# Designing a Minibinder against a DUF3024 Domain Protein

The target is a DUF3024 domain-containing protein from the bacterium *Halopseudomonas sabulinigri*; DUF marks a domain of unknown function.

Target sequence: MAFSEFEIKQIERAAAAFLEVRRPPAGVRHQVDLQVRINEQSIEVIELRPHHSDLSKAVESPTAKAEYVDQGQGWRVYWMPSDLEWHVYEPQPEVQSIEAFFTLVNADENACFFG

The binder is a 93-residue protein of four helices.

Starting design: MEELYSKEYARKLASELEEIEREFRENPSLESLDDEEQEALFRAFRRALRYSLLQDGIISREEFEKLKEADKDGGFQGLESLKKIFEKIIESQ

Predicted starting complex, target first:
């Protein structure tokens, strides 16, 4: 199931507000940056840096994901530990809105998304 | 395209990390930030780096966790801990 054009605009607005708070200052973005990616049924928060051997390449490190759960059950929250696989975020595995997802990720109370 | 991972690469990365950290500290746009804000940015940079090294197979999961634990010290201590870990990687066969 893909997001509607209206839903995408709502998600982009929430993502922009999140990035306003969390994105590194412009002067350091060539070394480390943060972006939000909108997929067909999920939203990912991704850290970026240049590849260590080829600075023209970017390396993506996904840190958080919200997957939309059909039939109005909200968003399932994932994080990526050092096994480089998505794991359910056990402290709060679901949120009711994309805004709540970004608030949760920004707070990072358990140092899972940015620790 | 596969990258060649070697002791020479680890040594080069350690040297480049030092230069990048120094450039980061000397960036005029960072001088207006307080100490806590600057440390948060250093931590974000070091986090992104340890994930990229893990993704490329340059460090093991065990080394990743050691880097993460060392990063909790923060500041200059965090940089020195990173250097020591890179030195150990260089010394191992």
């Amino acid at each position: 199931m893909a997001f509607s054009e209206f839903e995408i605009k709502q998600i982009e607005r929430a993502a922009a507000a999140f990035l306003e708070v969390r994105r590194p200052p412009a002067g350091v973005r060539h070394q480390v940056d943060l972006q939000v990616r909108i997929n067909e049924q999920s939203i990912e928060v991704i850290e970026l840096r240049p590849h260590h051997s080829d600075l023209s390449k970017a390396v993506e490190s996904p840190t958080a994901k919200a997957e939309y759960v059909d039939q109005g059950q909200g968003w399932r929250v994932y994080w990526m530990p050092s096994d480089l696989e998505w794991h359910v975020y056990e402290p709060q595995p679901e949120v009711q809105s994309i805004e709540a997802f970004f608030t949760l990720v920004n707070a990072d109370e358990n140092a899972c998304f940015f620790g | 395209m596969e990258e060649l991972y070697s002791k020479e690469y680890a040594r080069k990365l350690a040297s480049e990390l030092e230069e990048i950290e120094r450039e980061f500290r000397e960036n005029p746009s960072l001088e207006s930030l307080d100490d806590e804000e600057q440390e948060a940015l250093f931590r974000a940079f070091r986090r992104a780096l340890r994930y990229s090294l893990l993704q490329d197979g340059i460090i093991s999961r065990e080394e990743f966790e050691k880097l993460k634990e060392a990063d909790k010290d923060g500041g200059f201590q965090g940089l020195e801990s990173l250097k020591k870990i890179f030195e150990k990687i260089i010394e191992s066969q």

The site on the target combines a short helical stretch (G27 to Q31), strand residues including E47, R49 and V59 to P62, and loops that supply P24, P25, H51, H52, M80 to L84 and the tail F113 to G115. It is a mixed surface, with oily patches beside charged E47 and R49 and exposed backbone. Helix 3 of the binder supplies most of the starting contacts. Every structure and outcome below is computed by a prediction model, and none has been tested at the bench. Each candidate is compared with the reference, the best design so far.

1. Candidate 1 carries three substitutions: L13→A and L30→Y, in helices 1 and 2, and S52→F in helix 3. In the reference, L13 rests on the target's H52, L30 on its V28 and S52 on its V59. For binding to the target, the trio is predicted to be detrimental, and the reference stays. The model cannot place the altered complex reliably, so the contacts do not show which substitution is at fault.

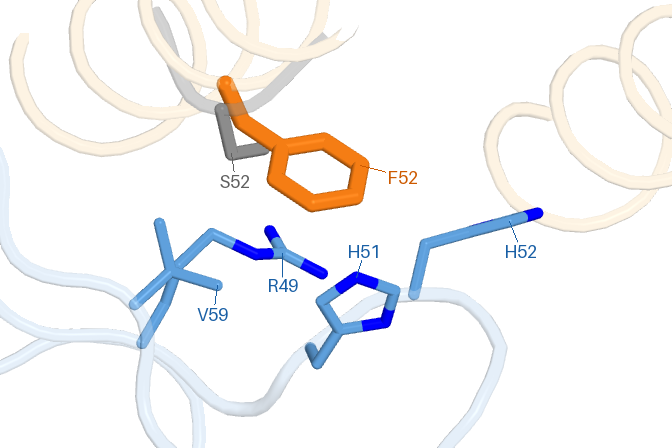
Binder substitution S52→F near the target's R49, H51, H52 and V59, with the old side chain in gray, the new one in orange and the target's residues in blue. Each close-up shows one of several predicted models, with close polar atoms joined by dashes; the text counts only contacts that most of the models share.

2. Candidate 2 combines I20→L in helix 1 with Q55→F in helix 3. I20 lies against the target's Q31, while Q55 hydrogen-bonds to the backbone of E60 and touches L84. Grafting the pair onto the reference is predicted to improve its grip on the target, and candidate 2 becomes the reference. L20 now meets the target's H52, and F55 reaches P62 and L84. An aromatic ring probably suits these two oily residues better than an amide, though the pair was tested together.

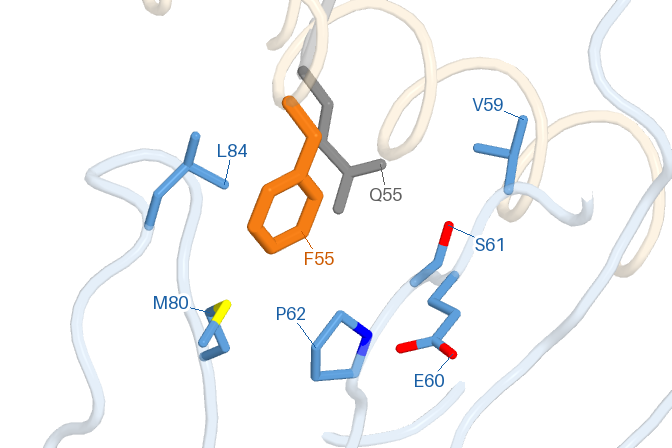
Binder substitution Q55→F beside the target's V59, E60, S61, P62, M80 and L84.

3. Candidate 3 changes helix 3 twice, A44→E and Y51→F. A44 makes only slight contact with the target's V32 and E47; Y51 lies against S61 and L84 and hydrogen-bonds to the backbone of M80. Our model suggests that the pair hinders recognition of the target, so the reference stands. E44 pairs with the binder's own R22 and sits near the target's E47, where like charges probably repel. F51 keeps L84 but, without a hydroxyl, loses the bond to M80.

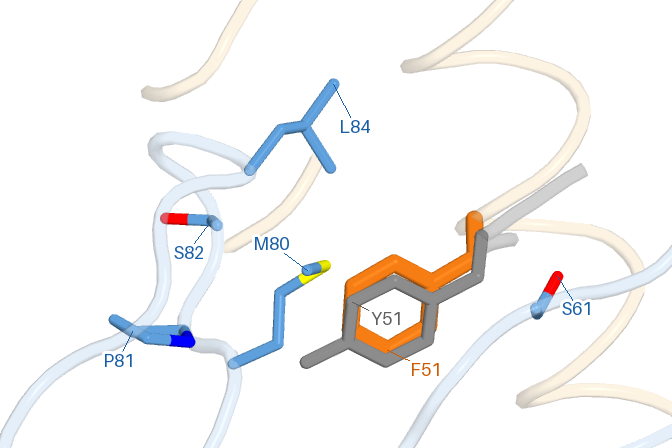
Binder substitution Y51→F near the target's S61, M80, P81, S82 and L84.

4. Candidate 4 pairs E16→Q in helix 1 with F64→L in helix 4. E16 only grazes the target's H52, whereas F64 covers part of S82. With both in place, the target is predicted to be engaged far worse than by the reference, which is retained. No dependable arrangement of the complex emerges, so the contacts cannot explain the size of the drop.

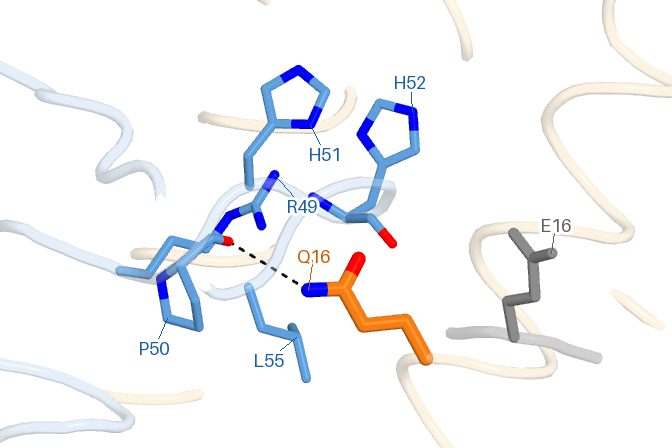
Binder substitution E16→Q near the target's R49, P50, H51, H52 and L55.

5. Candidate 5 makes three substitutions in helix 3: A44→M, F45→H and A48→V. All three old residues touch the target lightly: A44 at V32 and E47, F45 at Q31, V32 and R49, and A48 at V32, E47, R49 and S61. For binding to the target, the trio is predicted to be beneficial, and candidate 5 becomes the reference. M44 now spans P24, V32, D33, L34 and E47; V48 covers E47, L48, R49, V59 and S61; H45 hydrogen-bonds to R49 through both backbone and side chain. Larger side chains at 44 and 48 probably fill space that alanine leaves open, but the three gains are not separated.

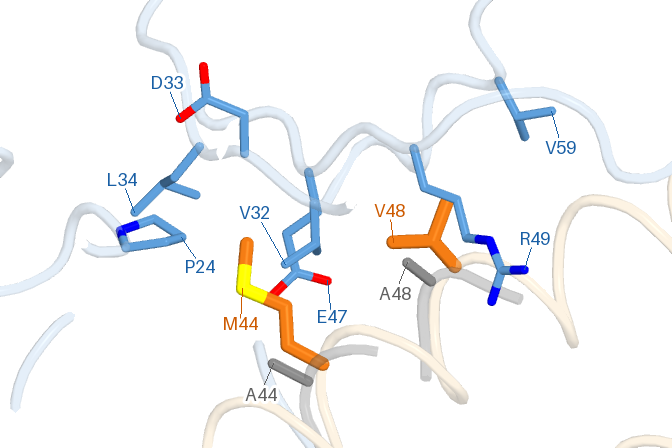
Binder substitutions A48→V and A44→M beside the target's P24, V32, D33, L34, E47, R49 and V59.

6. Candidate 6 alters R50→Q and D56→E, both in helix 3. R50 hydrogen-bonds to the backbone of the target's G115, and D56 to H51. Grafting the pair onto the reference is predicted to loosen its grip on the target severely, and the reference is kept. E56 preserves the bond to H51, while Q50 finds no lasting partner. Loss of the arginine's contact may contribute, although contacts from helix 1 to H52 vanish as well.

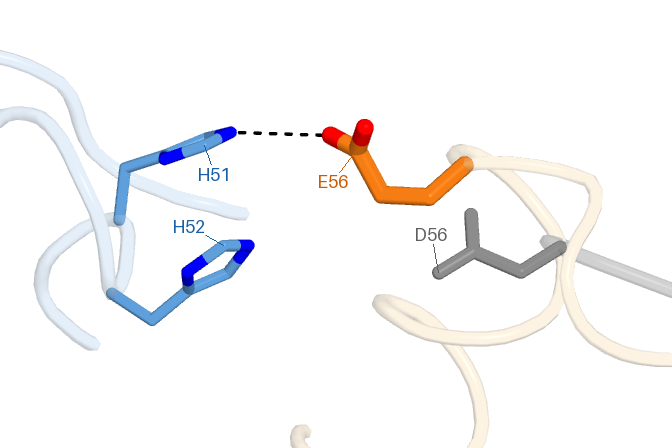
Binder substitution D56→E near the target's H51 and H52.

7. Candidate 7 joins L33→E, in the loop before helix 3, with L41→V in helix 3. L33 lies on the target's P25 and L41 on P24. Our model suggests that the pair strongly hinders recognition of the target; the reference is unchanged. E33 has no stable contact, and V41 turns to V28 instead of P24. A charged side chain is probably a poor replacement for leucine beside a proline, but the share of each substitution is unknown.

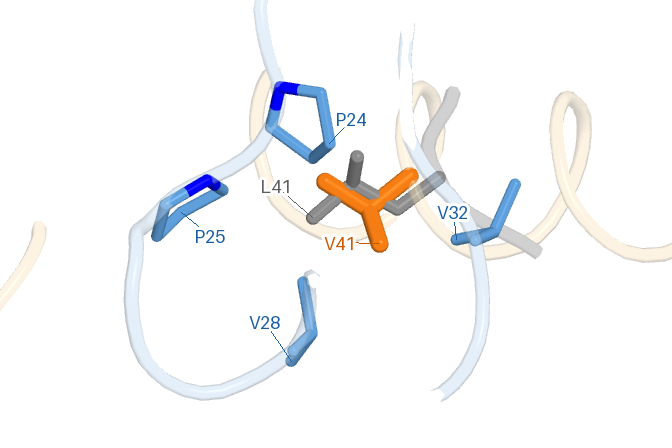
Binder substitution L41→V near the target's P24, P25, V28 and V32.

8. Candidate 8 changes neighbors in helix 1, E16→S and L17→N. E16 makes slight contact with the target's H52, and L17 rests against the same residue. With both in place, the target is predicted to be engaged about as well as by the reference, which is not replaced. S16 stays loosely near H52 and S53, while N17 hydrogen-bonds to R49. That polar contact may offset the lost leucine contact.

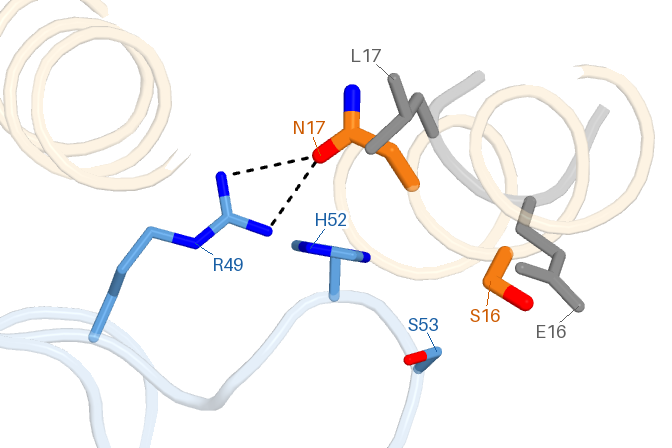
Binder substitutions L17→N and E16→S near the target's R49, H52 and S53.

9. Candidate 9 combines L30→E in helix 2 with L54→A in helix 3. L30 sits on the target's V28, and L54 on S82 and L84. For binding to the target, the pair is predicted to be detrimental, so the reference remains. E30 has only faint contact with G27 and H30, and A54 retains L84 but not S82. Both changes probably cost oily contact, one by adding charge and the other by removing bulk.

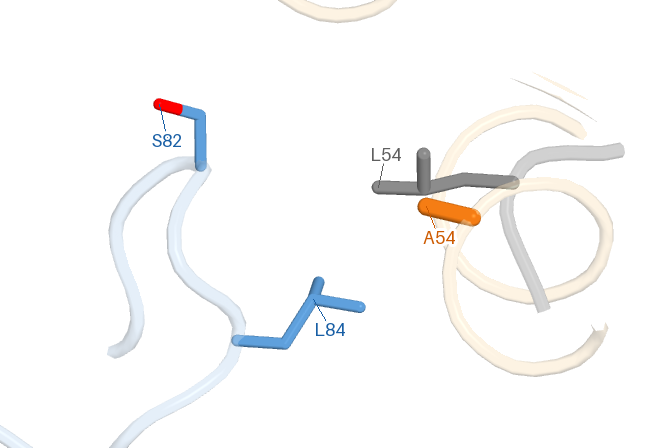
Binder substitution L54→A near the target's S82 and L84.

10. Candidate 10 sets F24→Y in helix 1 beside L41→V in helix 3. F24 contacts the target's V28, Q31 and V32; L41 contacts P24. Grafting the pair onto the reference is predicted to loosen its grip on the target greatly, and the reference holds. Y24 keeps only Q31, and V41 again shifts to V28. The added hydroxyl may fit poorly beside the two valines, though L41→V could be equally responsible.

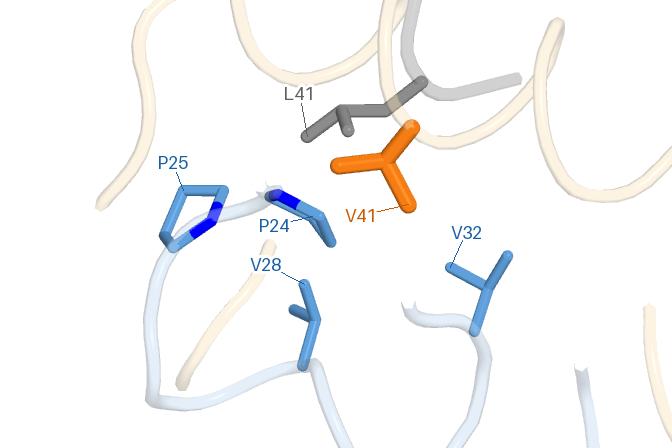
Binder substitution L41→V, here combined with F24→Y, near the target's P24, P25, V28 and V32.

11. Candidate 11 introduces two phenylalanines in helix 3, M44→F and Y51→F. M44 spans the target's P24, V32, D33, L34 and E47; Y51 touches S61 and L84 and bonds to the backbone of M80. Our model suggests that the pair strongly hinders recognition of the target, and the reference stays. The complex has no trustworthy predicted arrangement, so the cause cannot be read from contacts.

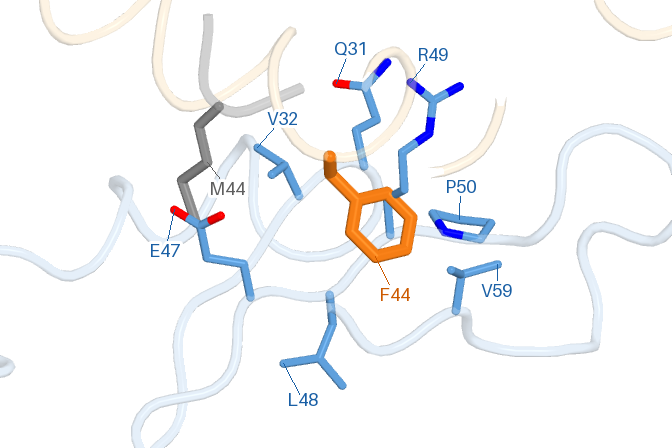
Binder substitution M44→F, laid onto the earlier design's pose, near the target's Q31, V32, E47, L48, R49, P50 and V59.

12. Candidate 12 makes three substitutions in helix 3: H45→F, V48→A and F55→K. H45 hydrogen-bonds to the target's R49, V48 covers E47, L48, R49, V59 and S61, and F55 lies on L84. With all three in place, the target is predicted to be engaged worse than by the reference, which is retained. F45 merely brushes Q31 and V32, A48 keeps only R49, and K55 holds L84 while bonding to the backbone of E60. The smaller alanine probably leaves oily surface uncovered, but the blame is shared.

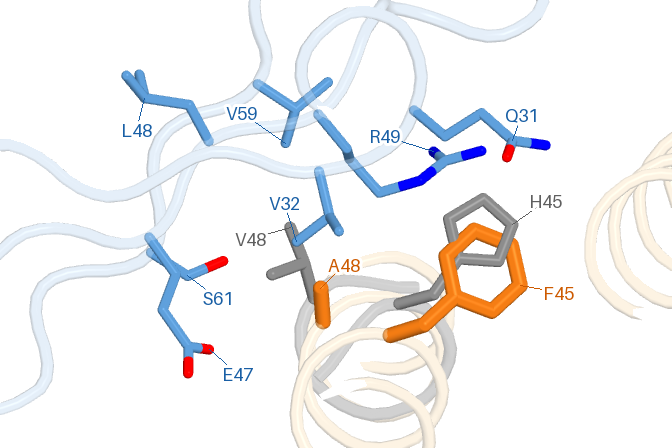
Binder substitutions V48→A and H45→F near the target's Q31, V32, E47, L48, R49, V59 and S61.

13. Candidate 13 pairs H45→Q in helix 3 with D71→S in helix 4. H45 hydrogen-bonds to the target's R49; D71 has no stable target contact. For binding to the target, the pair is predicted to be strongly detrimental, and the reference is kept. Q45 only skims V32, and S71 still touches nothing steadily. The loss at R49 is plain, but the contacts do not say why glutamine, also polar, fails to hold it.

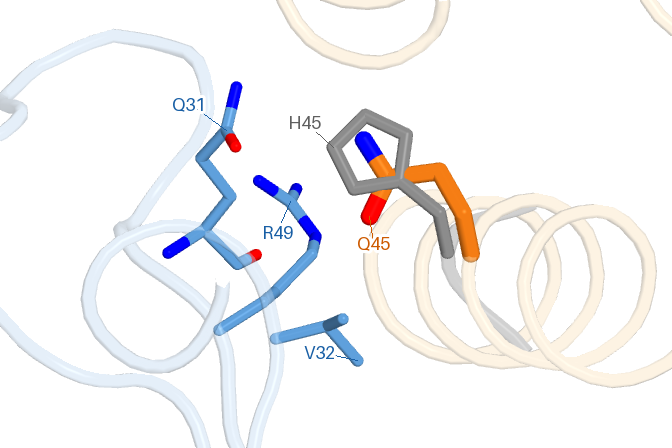
Binder substitution H45→Q near the target's Q31, V32 and R49.

14. Candidate 14 carries L33→A in the loop, L54→D in helix 3 and F64→V in helix 4. L33 rests on the target's P25, L54 on S82 and L84, and F64 on S82. Grafting the trio onto the reference is predicted to loosen its grip on the target drastically, so the reference stands. With no reliable placement of the complex, the three effects cannot be told apart.

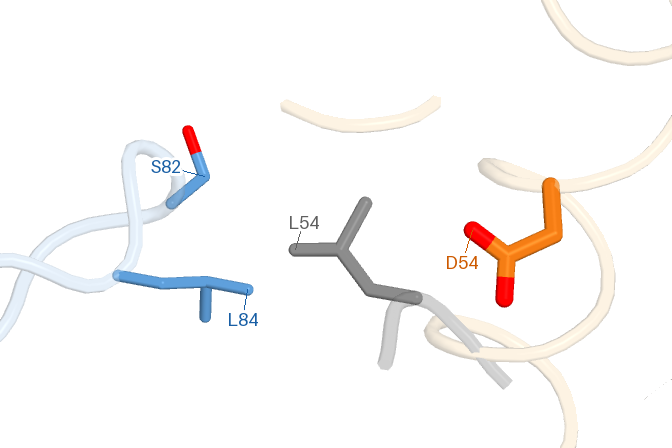
Binder substitution L54→D, laid onto the earlier design's pose, near the target's S82 and L84.

15. Candidate 15 joins S29→R in helix 2 with H45→L in helix 3. S29 touches the target's G27, and H45 hydrogen-bonds to R49. Our model suggests that the pair strongly hinders recognition of the target; the reference is unchanged. R29 still meets G27, but L45 has only weak contact with Q31, V32 and R49. Leucine's side chain cannot hydrogen-bond, which probably matters here, although the binder's N27 also loses its bonds to G27 and Q31.

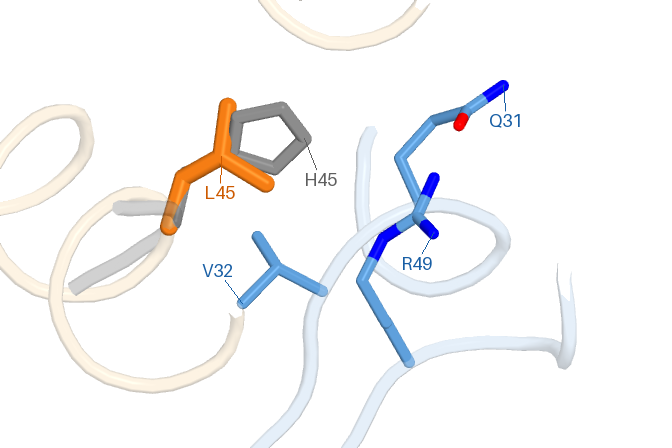
Binder substitution H45→L near the target's Q31, V32 and R49.

16. Candidate 16 combines L54→H in helix 3 with K68→R in helix 4. L54 covers the target's S82 and L84, and K68 lies against G115. With both in place, the target is predicted to be engaged better than by the reference, and candidate 16 takes over that role. H54 stays on L84 and hydrogen-bonds to the backbone of S82, while R68 keeps the contact with G115. Histidine probably helps by adding a polar contact without giving up the oily one.

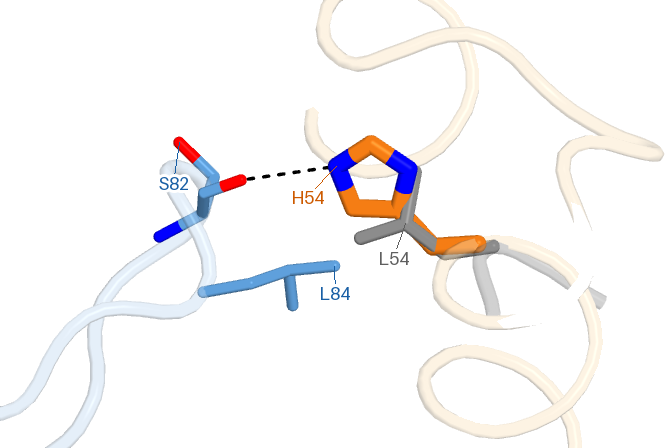
Binder substitution L54→H near the target's S82 and L84.

17. Candidate 17 changes L20→I in helix 1 and R47→F in helix 3. L20 touches the target's H52 and L55; R47 forms a salt bridge with E47, bonds to the backbone of F114 and lies against that residue. For binding to the target, the pair is predicted to be strongly detrimental, and the reference remains. The model offers no dependable arrangement, but an uncharged phenylalanine cannot replace the salt bridge, a probable part of the loss.

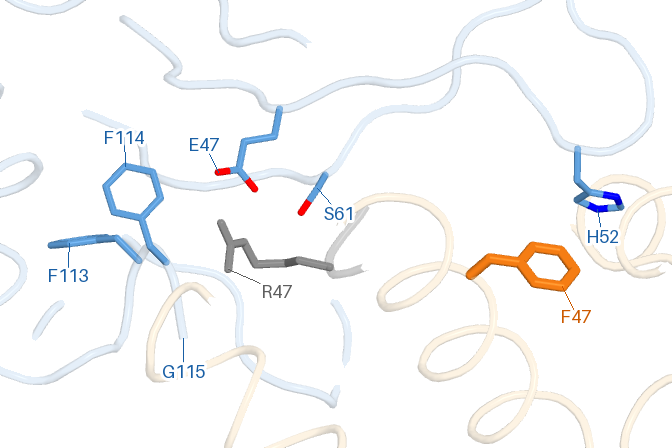
Binder substitution R47→F, laid onto the earlier design's pose, near the target's E47, H52, S61, F113, F114 and G115.

Candidate 16 is the overall best, predicted to bind far better than the starting design. It differs by I20→L, A44→M, F45→H, A48→V, L54→H, Q55→F and K68→R.

Final design: MEELYSKEYARKLASELEELEREFRENPSLESLDDEEQEALFRMHRRVLRYSLHFDGIISREEFEKLREADKDGGFQGLESLKKIFEKIIESQ

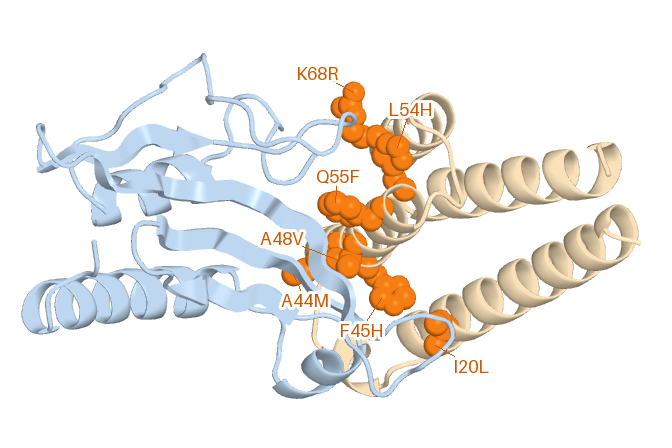
The whole final complex, with the target in pale blue, the binder in pale orange and the side chains that differ from the start as orange spheres.

What does this target want from a binder? The predictions favor a helix 3 that matches the mixed surface residue by residue. Positions 44 and 48 face oily strand and loop residues and favor methionine and valine; glutamate at 44 brings like charge near the target's E47. Position 45 favors histidine, which holds R49; phenylalanine, glutamine and leucine all lose that hold, each in a losing combination. Position 47 appears to need arginine's positive charge for E47. Position 54 favors histidine, which serves both S82 and L84, and position 55 favors an aromatic ring near P62 and L84. Around these, leucines at 30, 33 and 41 and phenylalanines at 24 and 64 are best left alone, since every combination that changes them is predicted to lose. Position 16 and its neighbor 17 look more tolerant, at least to serine and asparagine. Because every candidate carries more than one substitution, these preferences are leads to test singly, not settled rules.